Nanobody replacements against a bacterial RNA methyltransferase

A tryptophan on a β-strand is the most distinctive residue at this site on a bacterial RNA methyltransferase, with nearby loops supplying a phenylalanine, valines and charged groups. All structures and outcomes here come from a prediction model, so real binding may differ.

The target sequence is MVYDQNLELAIDGVCNRWRGLKKKSMFGGIGYLLNGNMAFGIWQDHLVVRCGPKPYQECLEKDHTRVFDVTGRVMKGWVMVAPAGWAKTATLKAWMEIGRSFAKTLPPK

The starting nanobody is QVQLQESGGGLVQPGGSLRLSCAASGTTVSKNNFGWYRQAPGKERELVASIYSFGGTSYAESVEGRFTISRDNVKNTLYLQMNSLKPEDTAMYYCRDYKSYSWGQGTQVTVSS

The predicted pose of the binder on its target:
């Protein structure tokens, strides 16, 4: 598979009642878009989180994170979370809420 | 330790063809996912093509139909066949191992009349 199906199932289980989310296949991954703005997603076995500019540095200081540079350049305000960082549902949901909260601040697309 | 070495770049006229190679060690081409990226002068590096361990491929819109990513599991090597080359394909081309996030050194492709 292009991406981790267990991560997809776990994300879907956390967000199945969240309104305004749309799952979209993307180049090499999956994006979850809140009113047209990506909140979080999947690249390989990593959770991708759009945390935004304010929490960015704090998010990068957390365990199991790395910069999101799959596009070829480092995307400020985005982090990737390795399997150890999303394996527990509570921690996965906390990351997803960070992305959801930032996407809510953006104009609908 | 993952090492990736690109080769096969060069100077070619518009409409020409090149095949890039990426020899890998410390990672297994048949078991992991890989990509080719490129960076033109003054531009940001961009993803061009990916190949997945299950055999699937994907391409950037700008190269679809012209470029083909492939692999030789015996030689542990990735390839990028580039056909119908255009001046805008001029760039340094890099392969990347998605497990380690390692880059190769790059190989220059120049498309010029």
């Amino acid at each position: 598979m292009v991406y981790d199906q267990n991560l997809e199932l776990a994300i879907d289980g956390v967000c199945n009642r969240w309104r305004g989310l749309k799952k979209k296949s993307m180049f090499g991954g999956i994006g979850y878009l809140l009113n047209g703005n990506m909140a979080f997603g999947i690249w390989q076995d990593h959770l991708v989180v759009r945390c935004g500019p304010k929490p960015y540095q704090e998010c990068l200081e957390k365990d199991h994170t790395r910069v999101f540079d799959v596009t070829g350049r480092v995307m400020k305000g985005w982090v990737m979370v390795a399997p150890a960082g999303w394996a527990k549902t509570a921690t996965l949901k906390a990351w997803m809420e960070i992305g959801r909260s930032f996407a809510k601040t953006l104009p609908p697309k | 330790q993952v090492q990736l070495q690109e080769s096969g770049g060069g100077l070619v006229q518009p409409g020409g063809s090149l095949r890039l190679s990426c020899a890998a060690s410390g990672t297994t081409v048949s078991k992991n996912n890989f990509g080719w990226y490129r960076q033109a002068p003054g531009k940001e590096r961009e993803l061009v093509a990916s190949i997945y361990s299950f055999g699937g491929t994907s391409y950037a819109e700008s190269v679809e139909g012209r470029f083909t990513i492939s692999r030789d599991n015996v030689k542990n090597t990735l390839y990028l066949q580039m056909n119908s080359l255009k001046p805008e394909d001029t760039a340094m081309y890099y392969c990347r191992d998605y497990k380690s996030y390692s880059w190769g050194q790059g190989t220059q492709v120049t498309v010029s009349s």

Numbering runs sequentially along each chain, without an antibody scheme. Each design is compared with the reference, meaning the best design so far. Initially that is the starting nanobody, which the model cannot place reliably on the target.

The first design makes Y101T in the nanobody's CDR3 and ranks lower. A large aromatic ring gives way to a short, branched alcohol, but neither version has a dependable position on the target, so contacts cannot explain the difference.

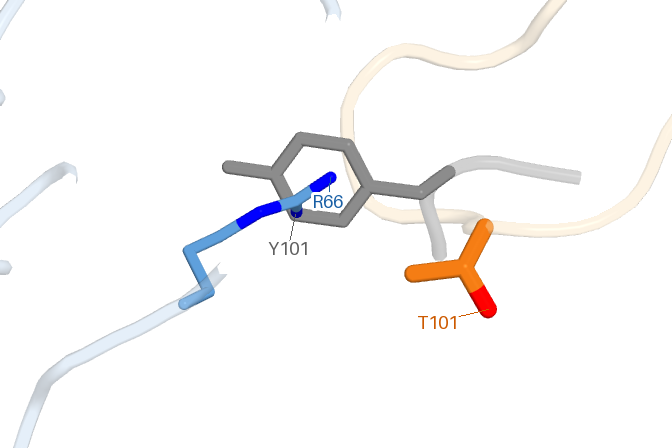
Y101T near target R66, with the old binder laid onto the new pose and, as in all close-ups, the old side chain gray, the new one orange and target residues blue. Each close-up shows one of several predicted models, with close polar atoms joined by dashes; a bond that most other predictions lack is treated as absent in the text.

With G56A in CDR2, predicted binding is stronger. The nanobody now settles into a defined position, although A56 itself makes no consistent contact. Alanine allows fewer backbone conformations than glycine, so the benefit may come from a steadier loop. G56A is kept, and this design becomes the reference.

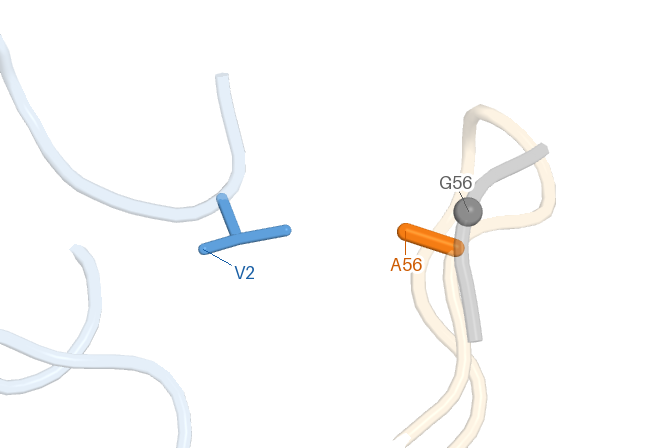
G56A beside target V2.

Combining R96H and Y98S in CDR3 gives a large predicted loss. In the reference, R96 forms a salt bridge with target D69 and hydrogen-bonds to its backbone, despite lying near the target's positive R66. Y98 rests against target W43, and its backbone hydrogen-bonds to target Q44. Histidine is shorter and mostly neutral, while serine has no ring, so either could account for the now uncertain placement.

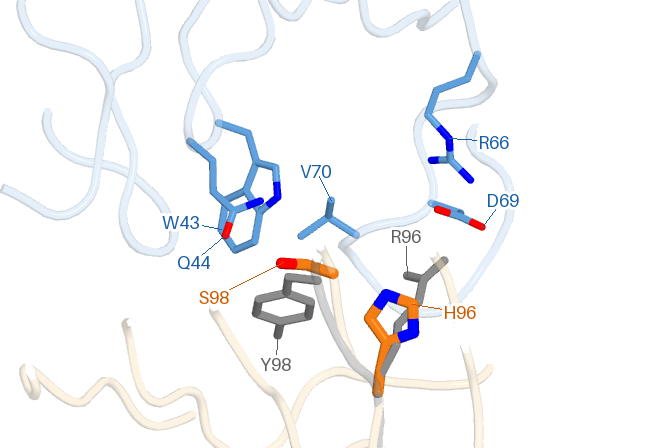
R96H and Y98S with target W43, Q44, R66, D69 and V70.

S58P, in CDR2, ranks far lower. S58 has no regular partner on the target here, so no lost contact explains why the docking becomes unreliable. Proline restricts the backbone and removes its amide hydrogen, which may be awkward with CDR2 arranged as it is in this reference.

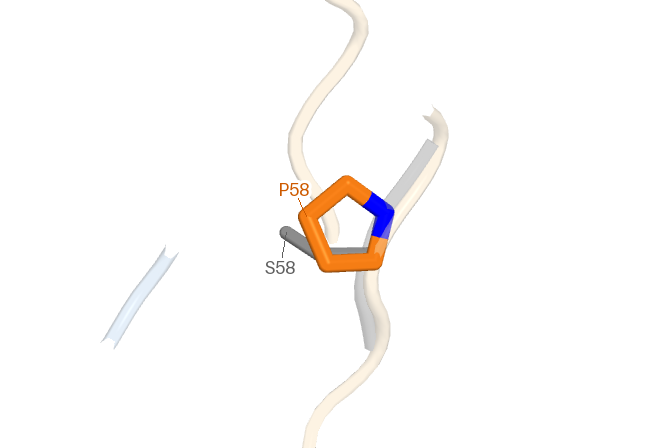
S58P, with no target residue close enough to draw.

The CDR2 replacement S50D is predicted to weaken binding greatly. S50 makes no lasting contact, but target F27 and W43 are in its vicinity. A carboxylate is costly to shield from water beside aromatic rings, which may be why the model no longer finds a convincing complex.

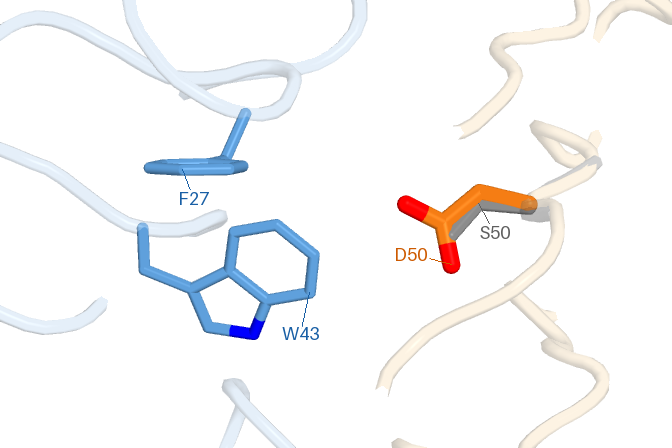
S50D with target F27 and W43.

A56D makes the nanobody much less likely to bind, by the model. There is no firm alanine contact to lose, yet the position on the target becomes uncertain. This part of CDR2 lies near the target's hydrophobic M1 and V2, which plausibly suit a methyl group better than a negative charge.

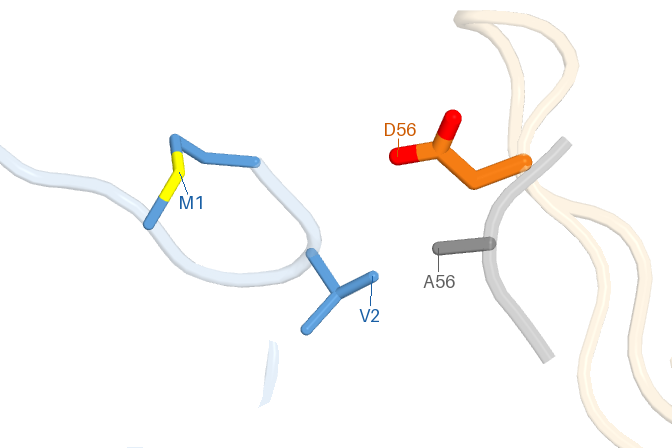
A56D with target M1 and V2.

For K99L in CDR3, predicted binding is far weaker. K99 does not consistently touch the target, so the contacts leave the loss of a defined complex unexplained. Exchanging a charged side chain for a greasy one might affect the loop that carries R96 and Y98.

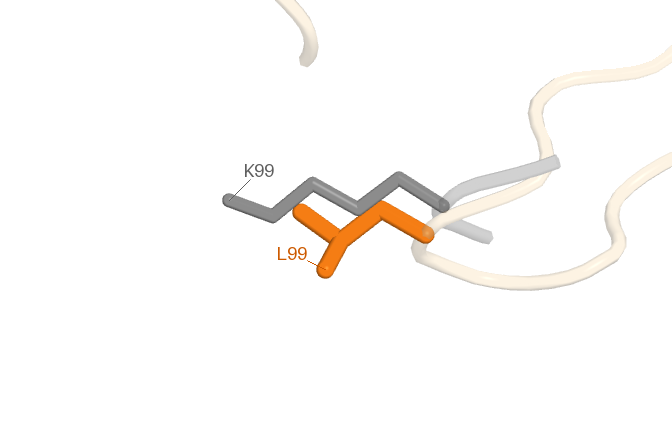
K99L, with no target residue near enough to show.

Y101R, also in CDR3, brings a large predicted loss. In this reference Y101 lies against target R66 and M80, and a flat aromatic ring is a good partner for both arginine and methionine. The replacement removes that ring and would put a positive charge beside R66. The variant has no reliable placement.

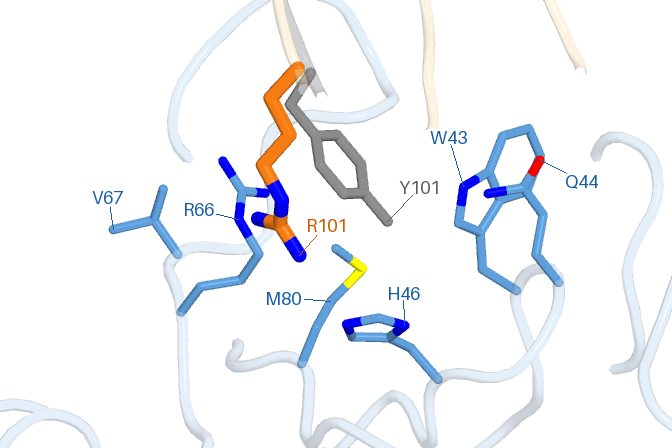
Y101R with target residues including H46, R66 and M80.

In CDR1, N33V ranks far below the reference. N33 touches target Q44 and hydrogen-bonds to it. Valine is similar in size, but its side chain can neither donate nor accept a hydrogen bond, a likely reason why the model cannot settle on a complex.

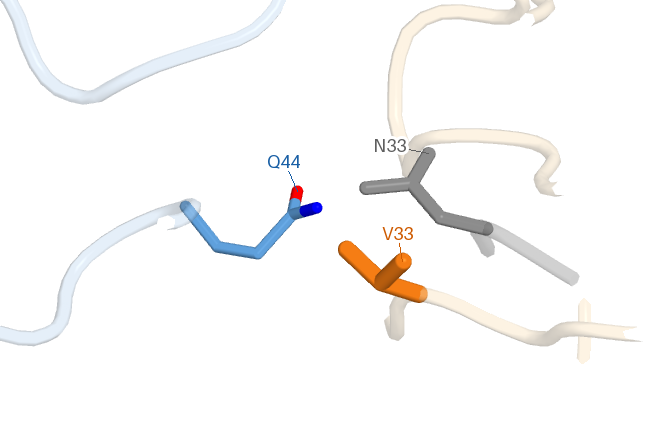
N33V beside target Q44.

Predicted binding is much weaker with the CDR3 replacement Y98V, and the docking is again uncertain. Valine keeps a backbone that could bond to target Q44, but offers little of the broad surface that tyrosine lays against target W43. Hydrophobic character alone appears insufficient here.

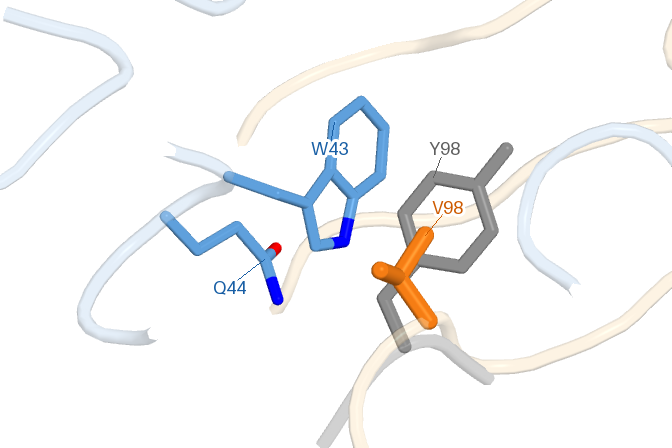
Y98V with target W43 and Q44.

R96S in CDR3 is predicted to weaken binding sharply. Serine would relieve any repulsion from target R66, but it lacks the charge and reach that arginine uses at target D69. No dependable complex remains, suggesting that the D69 interactions outweigh the nearby like charge.

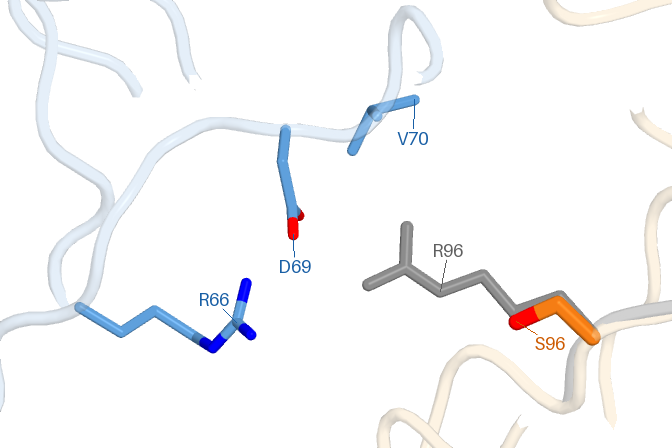
R96S with target R66, D69 and V70.

The design pairing K31R in CDR1 with A56S in CDR2 ranks lower. Neither original residue has a persistent contact, and the variant cannot be placed with confidence. One replacement preserves a positive charge and the other adds a hydroxyl near target V2, but the contacts do not show which is responsible.

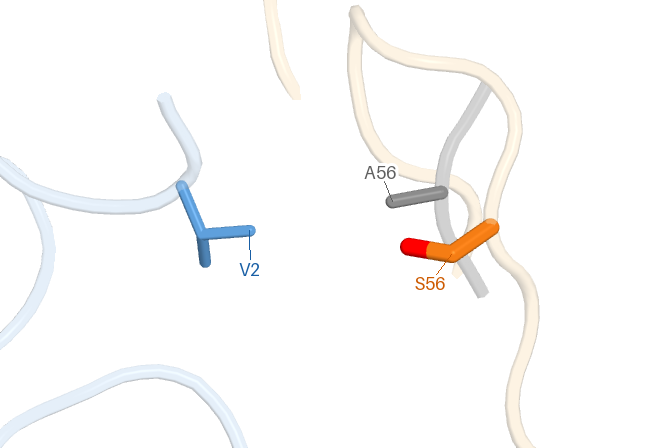
A56S beside target V2.

R96T in CDR3 gives a large predicted loss. Like serine, threonine is short and neutral, so it cannot rebuild the salt bridge to target D69. Its extra methyl group does not restore a defined position on the target.

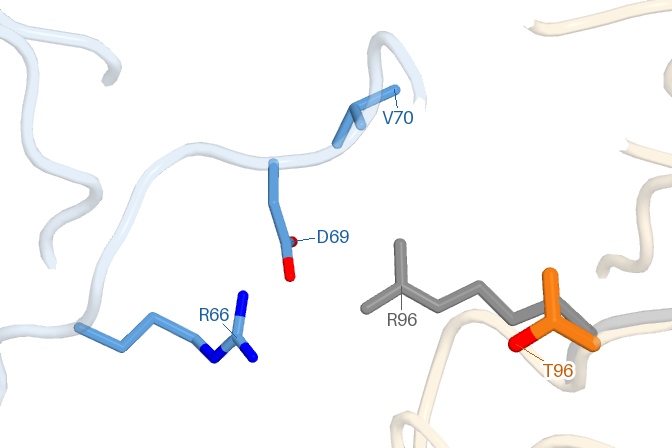
R96T with target R66, D69 and V70.

With Y52N in CDR2 and Y98Q in CDR3, the model rates binding as much less likely. Y52 leans on target V2 in the reference and Y98 on target W43. Both rings become polar amides, and the placement turns unreliable. The Y98V result suggests that losing Y98 could be enough, so this says little about position 52.

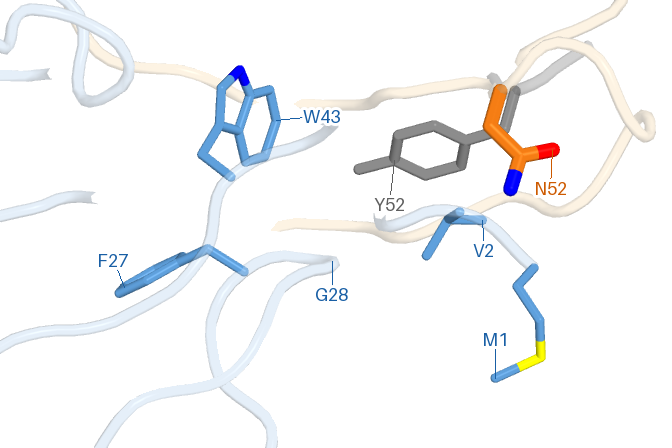
Y52N with target M1, V2, F27, G28 and W43.

Y52G in CDR2 together with R96E in CDR3 ranks far lower. Glycine removes the side chain that meets target V2, while glutamate would face target D69 with a like charge. No credible complex emerges. The charge reversal is a reasonable suspect, but the two effects cannot be separated.

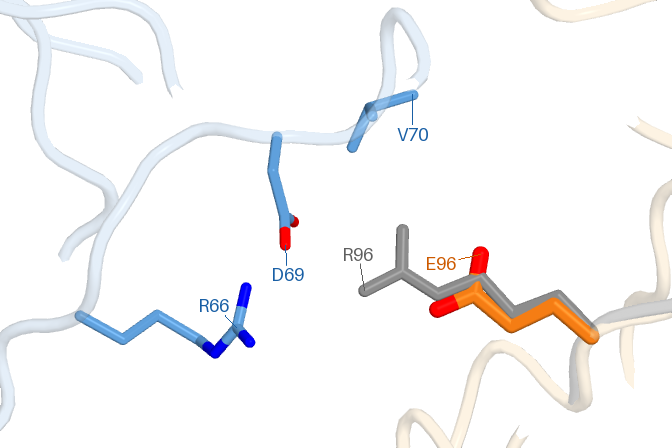
R96E with target R66, D69 and V70.

The CDR3 pair R96K and Y101N is predicted to bind far more weakly. Lysine keeps the charge for target D69 but lacks arginine's flat, branched hydrogen-bonding group. Asparagine gives up the ring against target R66 and M80. The docking is uncertain, and with both changed, lysine's own effect stays unknown.

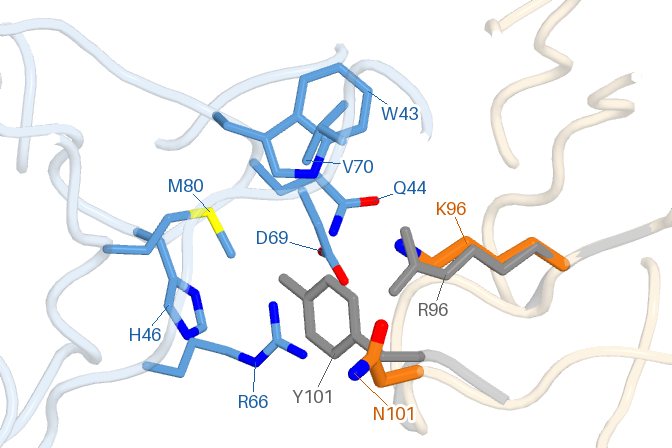
R96K and Y101N with target residues including R66, D69 and M80.

Y101Q alone in CDR3 is a large predicted loss and leaves the complex poorly defined. Glutamine adds no charge beside target R66, so repulsion cannot be the general explanation at this position. Threonine, arginine and glutamine all lack the aromatic ring, which points to the ring as the useful feature.

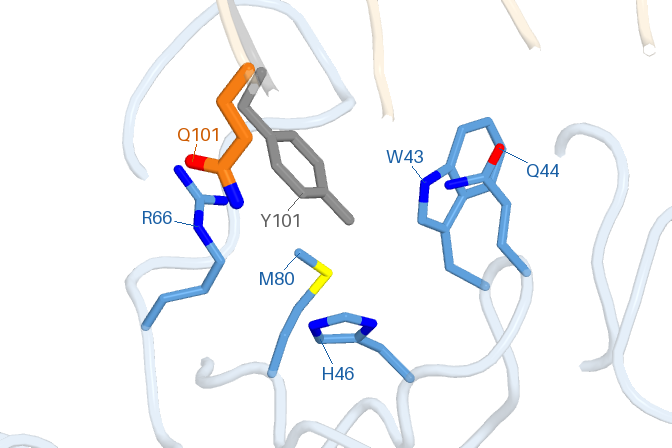
Y101Q with target residues including H46, R66 and M80.

F54N in CDR2 is predicted to strengthen binding. F54 only grazes target M1, and N54 just brushes target V2, while the nanobody's Y52 gains a contact with target G28. Exchanging a bulky, little-used ring for a small polar group may let the loop sit closer. This design becomes the reference, carrying G56A and F54N.

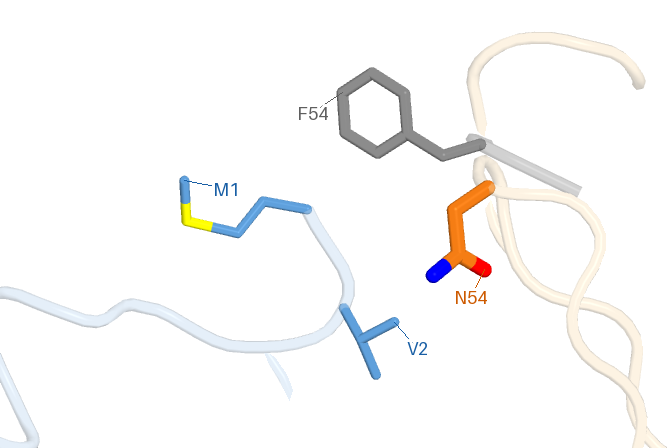
F54N with target M1 and V2.

Adding Y52T and S58P in CDR2 yields a large predicted gain, and both are kept. In the reference, Y52 spans target V2, F27, G28 and W43, and S58 now touches F27. With the replacements, the nanobody shifts. T52 makes only glancing contact with target M1 and V2, while P58 sits against V2 and F27. Framework L47 reaches target F27 and W43, and N54 hydrogen-bonds to the backbone of target M1. In exchange, A56 leaves F27 and Y98 loses its backbone hydrogen bond to target Q44.

The smaller residue at 52 may make room for a fit in which proline's nonpolar ring is useful. S58P alone ranks far lower in a nanobody with Y52 and F54, so its effect appears to depend on its neighbours. Y52T is never tried alone, and the credit belongs to the pair.

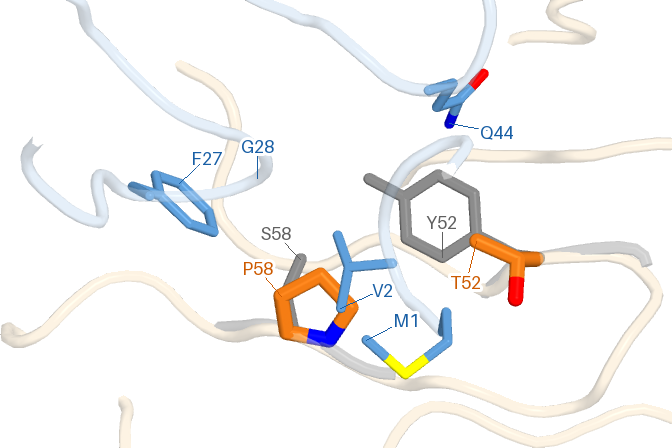
Y52T and S58P with target M1, V2, F27, G28 and Q44, the old binder laid onto the new pose.

This design, with Y52T, F54N, G56A and S58P, is the best overall. It ranks far above the start, and the model is confident in its interface.

Its sequence is QVQLQESGGGLVQPGGSLRLSCAASGTTVSKNNFGWYRQAPGKERELVASITSNGATPYAESVEGRFTISRDNVKNTLYLQMNSLKPEDTAMYYCRDYKSYSWGQGTQVTVSS

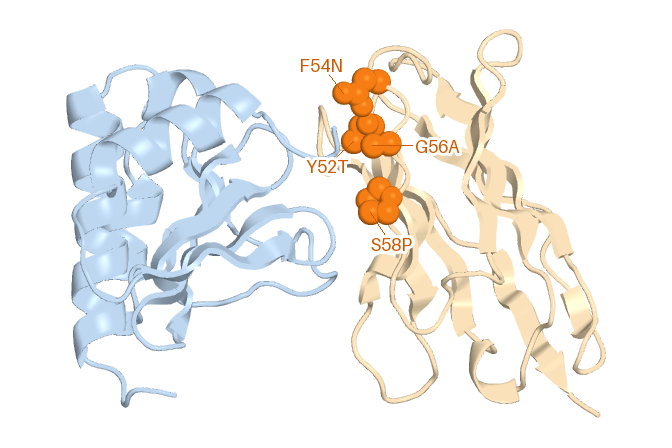
The whole final complex, with the target pale blue, the binder pale orange and the side chains that differ from the start as orange spheres.

For this target, the predictions favor a long, positive R96 reaching target D69, an aromatic Y98 against target W43 and V70, an aromatic Y101 against target R66, and a hydrogen-bonding N33 at target Q44. In CDR2 they favor compact side chains in combination: T52, polar N54 at the target's M1 backbone, and nonpolar A56 and P58 across the patch formed by target M1, V2 and F27.

The framework also carries part of the modelled interface, though no replacement tests it. L47 meets target F27 and W43 and makes a backbone hydrogen bond with T71, while A60 adds to the cover on F27. Y37 touches target V70 and G72 and hydrogen-bonds to the V70 backbone, R45 lies against target G72, and E44 forms a salt bridge with target R73.

The predictions argue against shortening R96, removing the rings at 98 or 101, putting valine at 33 or leucine at 99, and placing aspartate at 50 or 56. They favor proline at 58 only in the company of the smaller residues at 52 and 54.